The target is ribosome-binding factor A from Clostridia, a protein that helps the small ribosomal subunit mature. Its site combines a long helix near the end of the chain, a neighbouring sheet and the start of the chain. The binder is a nanobody, and numbering runs sequentially along each chain. Every structure and effect on binding here is a computed estimate, not a measurement.

Target: MIDLRRSDRVGDEIRRVVADIIQNEIKDPRLPPMVSVVEVRMSRDLSHAYLYISVMGDEQVRKDCEAALSSASGYIRRALTGRVRLRVAPELHFVIDHSIEHGARMIRLIDEAIGGSRKND

Starting nanobody: QVKLEESGGGLVQAGGSLRLSCAASERIYDSDYMAWFRQAPGAEREFVAVIAWSDGSTYYADSVKGRFTISRDNAKVTVYLQMNNLKREDTAVYFCAVLREEYGRSGFEPKSYWGQGTQVTVSS

Here is the predicted structure of the unmutated complex.
């Protein structure tokens, strides 16, 4: 198991830096005004960063946000290199929150867990 | 990767109480849920209770509502199940689980991690 404490610390640092970049440096009009970086999960080797993004709005707002962040991905990755202590900037994967209540997501995960328990895990 | 260790099971008389604990070996993310499931002999595993790590929201199976309480300690990365007014039908192996989504080949896919289980036996 690779250094889990380092990956958590790196993820937290990336979360803070990317939140700042999105708020202050991304000027894409498709980016909605209320965008939050909720959490960042790193792969074990620190080569991938999964950025969970929350936006307020309907499906069109979510799609616009995804397009804006995808378009800005290279810029964000480059900006990270100078602002976090990493040897190589990770590949960024933006996960745009579907704005679904805990209930629906929670129930789906519970149902999958029960179905998985009947099958070999 | 997440390792889960349950404790606190045992033998208890009907009407009694037990408190189960489940410690995680790794960070639990805000987007995760921690849950308890149980499996009686010859039965399918069933949902008991869940807590959202982000805000502490809880949800319970109807059969345990009002008797069981799920709670957490963020600093210890531990979830608890307080079981009160236990009944014979509560007898089962209780499993702790982390429920999350992970990046896979087809996008984000459900992924669950399980403990080894702890036996709860309720005698009459």
């Amino acid at each position: 198991m690779i250094d889990l404490r380092r990956s958590d610390r790196v993820g937290d640092e990336i979360r803070r830096v990317v939140a700042d970049i999105i708020q202050n440096e991304i000027k894409d009009p498709r980016l909605p005004p209320m965008v939050s970086v909720v959490e960042v999960r790193m792969s074990r080797d620190l080569s991938h960063a999964y950025l969970y993004i929350s936006v307020m709005g309907d499906e069109q707002v979510r799609k616009d946000c995804e397009a804006a962040l995808s378009s800005a991905s290279g810029y964000i990755r480059r900006a990270l290199t100078g602002r976090v202590r990493l040897r190589v900037a990770p590949e960024l994967h933006f996960v745009i929150d579907h704005s679904i209540e805990h209930g629906a997501r929670m129930i789906r995960l519970i149902d999958e867990a029960i179905g998985g328990s009947r099958k070999n895990d | 990767q997440v390792k889960l260790e349950e404790s606190g099971g045992g033998l208890v008389q009907a009407g009694g109480s037990l408190r189960l604990s489940c410690a995680a070996s790794e960070r639990i993310y805000d987007s995760d849920y921690m849950a308890w499931f149980r499996q009686a002999p010859g039965a399918e595993r069933e949902f008991v209770a869940v807590i959202a790590w982000s805000d502490g929201s809880t949800y319970y199976a109807d059969s345990v509502k009002g008797r069981f309480t799920i709670s957490r300690d963020n600093a210890k990365v531990t979830v608890y199940l307080q079981m009160n007014n236990l009944k014979r039908e509560d007898t089962a192996v209780y499993f702790c689980a982390v429920l999350r989504e992970e990046y896979g080949r087809s996008g984000f896919e459900p992924k669950s991690y399980w403990g080894q289980g702890t036996q709860v036996t309720v005698s009459s």

## Mutant 1

Problem: Binder Arg27, in CDR1, lies against target Asp8 and forms a salt bridge with Asp12. Binder Val50, in CDR2, rests on target Met106. Is p.Arg27Glu/p.Val50Phe a tighter or a looser binder than the starting design?

Solution: Looser, by prediction, with no reliable pose. Glutamate may repel the aspartates, or phenylalanine may crowd the helix.

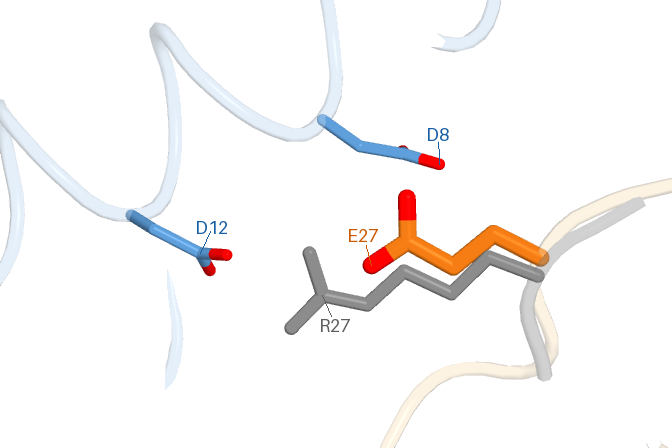
p.Arg27Glu near target Asp8 and Asp12, overlaid on the earlier pose, with the old side chain gray, the new orange and target residues blue. Only one of the repeated predictions is pictured each time, with dashes for its possible hydrogen bonds; some don't hold up in repeat predictions, and the text doesn't count them.

## Mutant 2

Problem: In CDR3, binder Leu99 touches target Leu109 and Ile110, and binder Pro110 touches target Leu109 and Glu112. True or false: with p.Leu99Phe/p.Pro110Val, the nanobody no longer binds as well.

Solution: True; predicted binding is far weaker and the pose uncertain. Both replacements are hydrophobic, so shape may be the trouble.

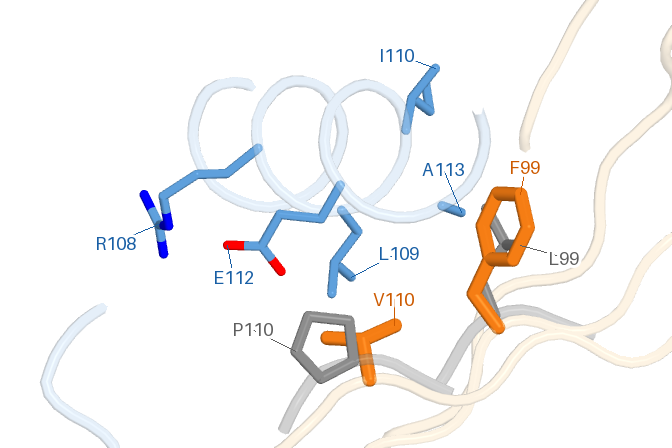
p.Leu99Phe/p.Pro110Val beside target Leu109, Ile110 and Glu112.

## Mutant 3

Problem: Binder Arg27 pairs with target Asp12, while binder Ser31, also in CDR1, hydrogen-bonds to target Glu39 and Arg105. Is p.Arg27Leu/p.Ser31Lys an improvement?

Solution: No, it is a predicted step backward, without a dependable pose. Leucine cannot form the salt bridge, and lysine may sit badly near target Arg41 and Arg105.

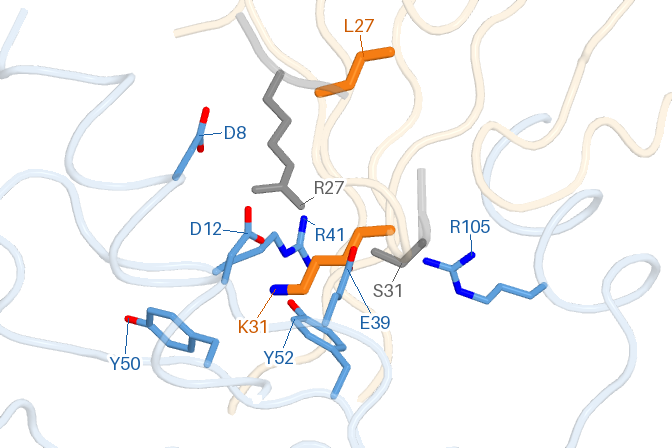
p.Arg27Leu/p.Ser31Lys near target Asp12, Glu39 and Arg105, overlaid on the earlier pose.

## Mutant 4

Problem: Binder Tyr33, in CDR1, hydrogen-bonds to target His102 and covers Arg105, Met106 and Leu109. Binder Tyr59, in CDR2, touches target Met106. Will the target be bound less tightly after p.Tyr33Arg/p.Tyr59Ser?

Solution: Yes, much less tightly, the model suggests, and placement is unclear. Removing both rings probably strips hydrophobic cover from the helix.

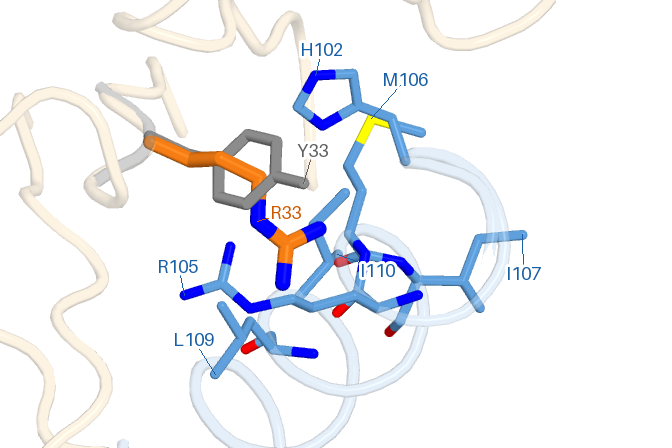
p.Tyr33Arg near target His102, Arg105, Met106 and Leu109, overlaid on the earlier pose.

## Mutant 5

Problem: Binder Ser31 bonds to target Glu39 and Arg105, and binder Phe108, in CDR3, lies on target Tyr50 and Val95. I'm curious: does p.Ser31His/p.Phe108Tyr leave the target bound more firmly?

Solution: No, less firmly in the prediction. With no trustworthy pose, contacts cannot explain the loss or assign it to either mutation.

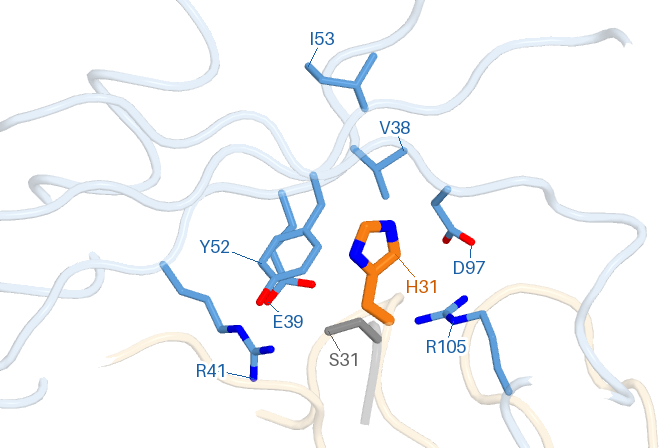
p.Ser31His near target Glu39, Tyr52 and Arg105.

## Mutant 6

Problem: Binder Arg27 meets target Asp8 and Asp12, and binder Tyr33 spans the long helix. Is p.Arg27Lys/p.Tyr33Asn a tighter or a looser binder?

Solution: Looser, as modelled, and the pose is unresolved. Lysine preserves the charge, which casts suspicion on the lost ring.

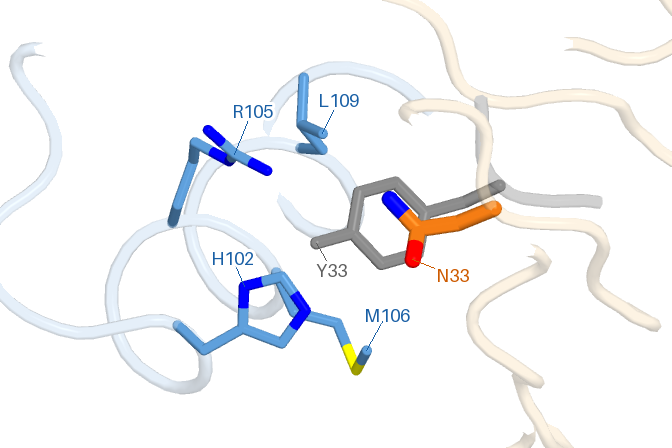
p.Tyr33Asn beside target His102, Arg105, Met106 and Leu109.

## Mutant 7

Problem: Binder Val50 touches target Met106. True or false: with p.Val50Ile, the nanobody no longer binds as well.

Solution: False; it is expected to bind about as well. Isoleucine also reaches target Ile110, but losses elsewhere, including binder Tyr59 on target Met106, may offset that. The starting design stays.

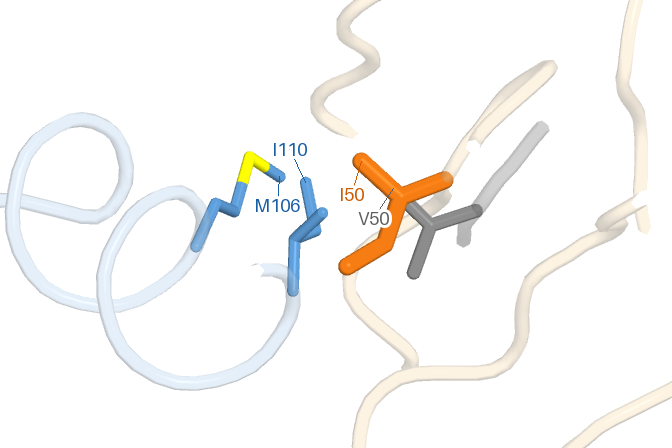
p.Val50Ile beside target Met106 and Ile110.

## Mutant 8

Problem: Binder Tyr33 bonds to target His102, which binder Ser57, in CDR2, only grazes. Is p.Tyr33Asp/p.Ser57Asp an improvement?

Solution: No, it is a large predicted setback, with no settled pose. Two carboxylates probably suit this partly hydrophobic face poorly.

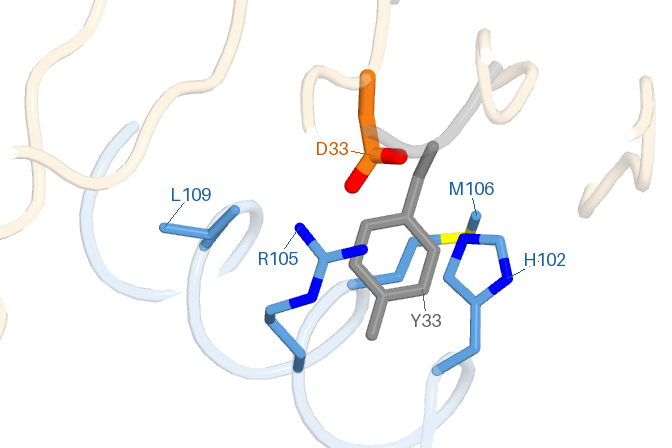
p.Tyr33Asp near target His102, Arg105, Met106 and Leu109.

## Mutant 9

Problem: Binder Asp30, in CDR1, makes a backbone hydrogen bond with target Glu39, and binder Tyr59 rests on target Met106. Will the target be bound less tightly after p.Asp30Asn/p.Tyr59Leu?

Solution: No, more tightly by prediction, making this the best design so far. Both contacts persist, and binder Ser57 settles against target His102. Asparagine may relieve repulsion from Glu39, or leucine may fit the methionine better.

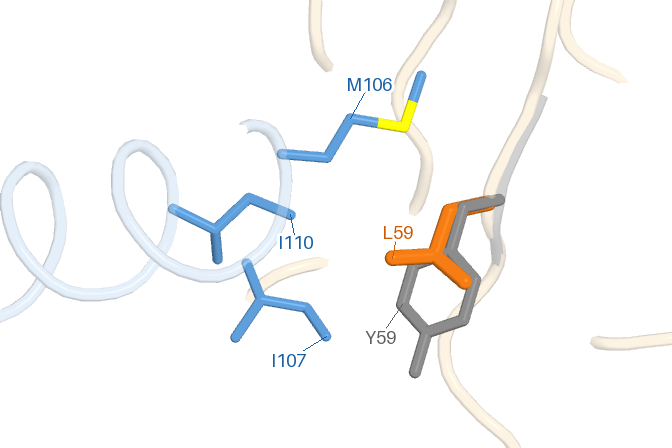
p.Tyr59Leu near target Met106, Ile107 and Ile110, with the earlier binder overlaid on the new pose.

## Mutant 10

Problem: Binder Ser31 now hydrogen-bonds to target Glu39, Arg41 and Arg105 and touches Tyr52. Does p.Ser31Trp leave the target bound more firmly than the best design so far does?

Solution: No, about as firmly in the model, so it is not kept. Tryptophan lies on target Tyr52, Val95 and Asp97 and retains the backbone bond to Arg105. Extra packing seems to balance the two lost hydrogen bonds.

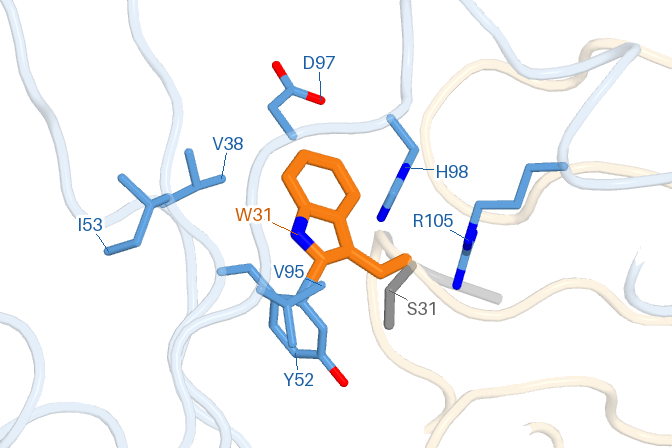
p.Ser31Trp beside target Tyr52, Val95, Asp97 and Arg105.

## Mutant 11

Problem: In CDR3, binder Tyr103 lies on target Tyr50, while binder Lys111 has no lasting contact. Is p.Tyr103Pro/p.Lys111Tyr a tighter or a looser binder?

Solution: Tighter, as computed, and both mutations are kept. Proline nestles against target Arg41, Ser43 and Tyr50, and binder Glu102 gains salt bridges to target Arg5 and Arg41. Proline may shape the loop to the sheet. Binder Tyr111 makes no steady contact, but could help indirectly.

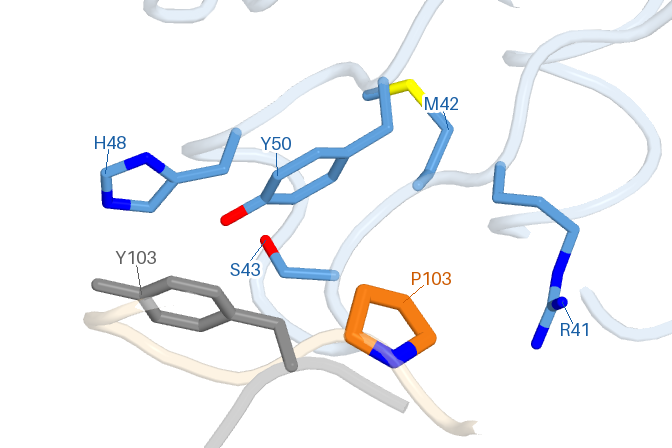
p.Tyr103Pro beside target Arg41, Ser43 and Tyr50.

## Mutant 12

Problem: Binder Pro110 now touches only target Glu112. True or false: with p.Pro110Arg, the nanobody no longer binds as well as the best design so far.

Solution: False; predicted binding improves, and the mutation stays. Arginine forms a salt bridge with target Glu112 and lies along Arg108 and Leu109. These gains apparently outweigh the like charge of Arg108, which also loses its salt bridge to binder Glu101.

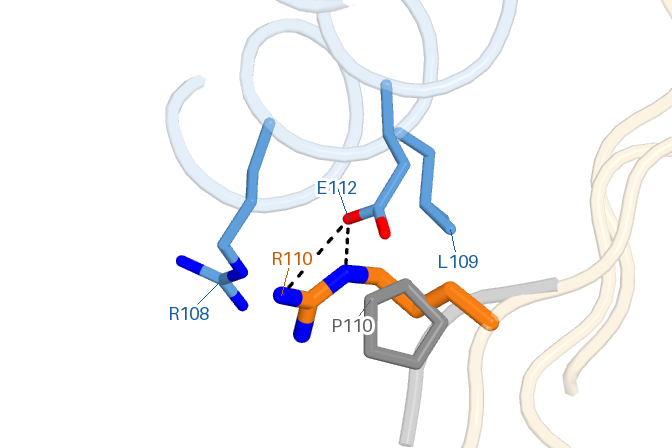
p.Pro110Arg beside target Arg108, Leu109 and Glu112.

## Mutant 13

Problem: Binder Thr58, in CDR2, skims target Met106. Binder Glu101, in CDR3, has a salt bridge to target Arg105 and a backbone bond to Arg41. Is p.Thr58Arg/p.Glu101Gly an improvement?

Solution: No, the prediction is far worse. Arginine still only skims the methionine, and glycine keeps just the backbone bond. The missing salt bridge and a floppier loop are plausible causes.

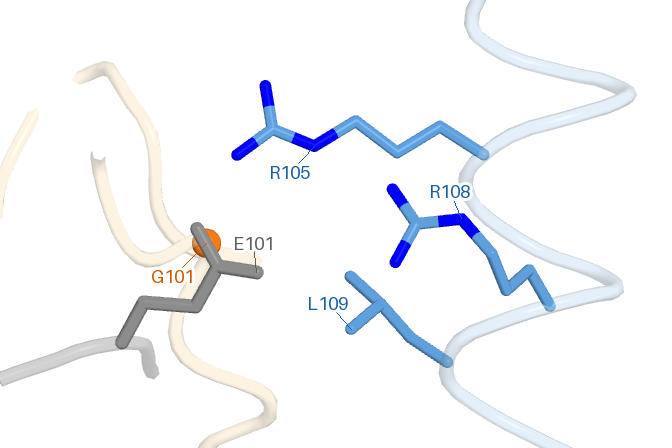
p.Glu101Gly near target Arg105, Arg108 and Leu109.

## Mutant 14

Problem: Binder Ser57 rests on target His102, and binder Leu99 on target Leu109 and Ile110. Will the target be bound less tightly after p.Ser57Ala/p.Leu99Lys?

Solution: Yes, predicted binding falls sharply. Both new residues make only glancing contact, and binder framework residue Phe37 leaves target Ile110 and Ile114. A charge on this hydrophobic patch probably unsettles the packing.

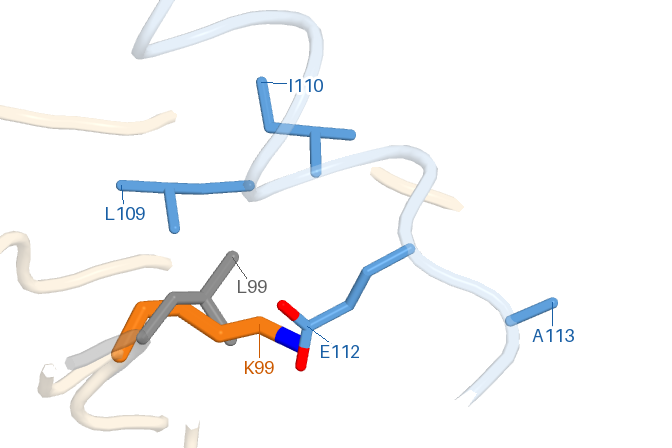
p.Leu99Lys near target Leu109, Ile110 and Glu112.

## Mutant 15

Problem: Binder Tyr33 bonds to target His102 and Arg105 and covers Met106 and Leu109; binder Ser57 touches target His102. Does p.Tyr33Ser/p.Ser57Leu leave the target bound more firmly?

Solution: No, less firmly by prediction. Serine just brushes target Met106. Leucine lies on His102 and Met106, but seemingly cannot make up for the ring.

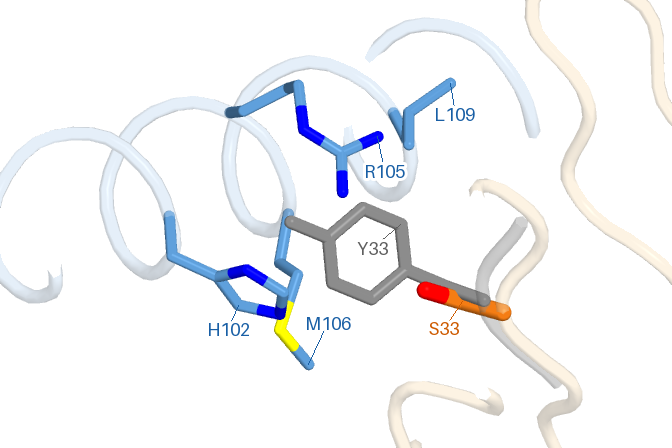
p.Tyr33Ser near target His102, Arg105, Met106 and Leu109.

## Mutant 16

Problem: Binder Ser31 has a backbone bond to target Glu39 and touches Tyr52. Is p.Ser31Pro a tighter or a looser binder?

Solution: Far looser, as modelled. Proline holds no steady contact, binder Arg27 loses target Asp12, and binder Tyr29 loses its bond to target Asp8. Since tryptophan was tolerated, proline's rigid backbone and missing amide hydrogen probably distort CDR1.

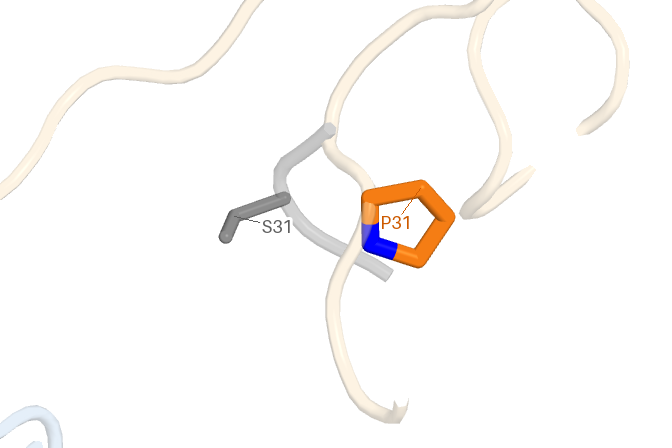
p.Ser31Pro, with the earlier binder overlaid on the new pose.

## Mutant 17

Problem: Binder Val50 now touches target Met106 and Ile110, and binder Phe108 lies on target Tyr50. True or false: with p.Val50Ile/p.Phe108Leu, the nanobody no longer binds as well.

Solution: False; it is predicted to bind better, and both mutations stay. They keep the same partners, while binder Arg27 gains a salt bridge to target Glu39. The contacts offer little explanation. Isoleucine alone was neutral, but in an earlier design, so leucine cannot take sole credit.

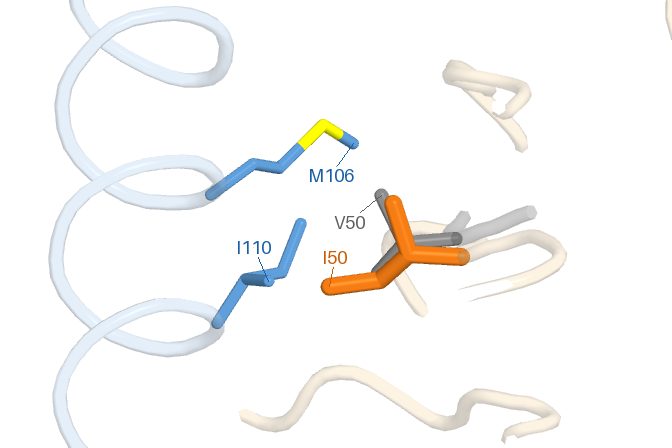
p.Val50Ile beside target Met106 and Ile110.

## What the target wants

The best design overall carries p.Asp30Asn/p.Val50Ile/p.Tyr59Leu/p.Tyr103Pro/p.Phe108Leu/p.Pro110Arg/p.Lys111Tyr. It is predicted to bind far better than the start, with a confidently modelled interface.

Final nanobody: QVKLEESGGGLVQAGGSLRLSCAASERIYNSDYMAWFRQAPGAEREFVAIIAWSDGSTLYADSVKGRFTISRDNAKVTVYLQMNNLKREDTAVYFCAVLREEPGRSGLERYSYWGQGTQVTVSS

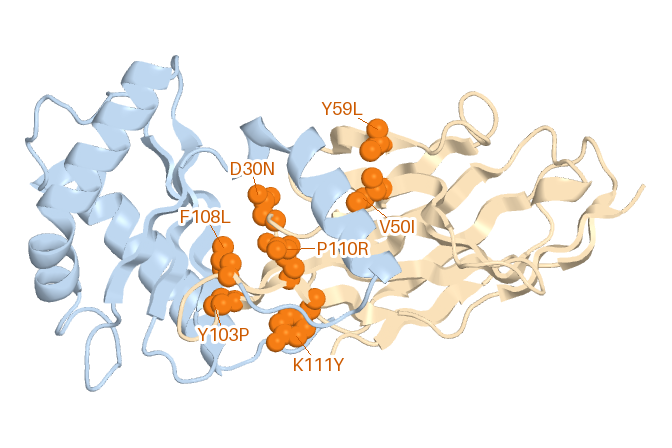
The final complex, with the target pale blue, the binder pale orange and changed side chains as orange spheres.

On the target's long helix, the predictions favor hydrophobic cover over Met106, Leu109, Ile110 and Ile114, supplied by binder Tyr33, Phe37, Phe47, Ile50, Leu59 and Leu99. Tyr33 also hydrogen-bonds to target His102. Against the sheet, they favor binder Pro103 and Leu108 on target Tyr50, and backbone bonds from binder Asn30 and Ser31 to target Glu39.

Around this packing, they favor complementary charges: binder Arg27 with target Asp12 and Glu39, binder Glu101 and Glu102 with target Arg105 and Arg41 respectively, and binder Arg110 with target Glu112.

The predictions argue most directly against proline at binder position 31. Replacing binder Tyr33, Arg27 or Glu101, or putting phenylalanine or lysine at position 99, also looks unwise, although those mutations were only tested in pairs.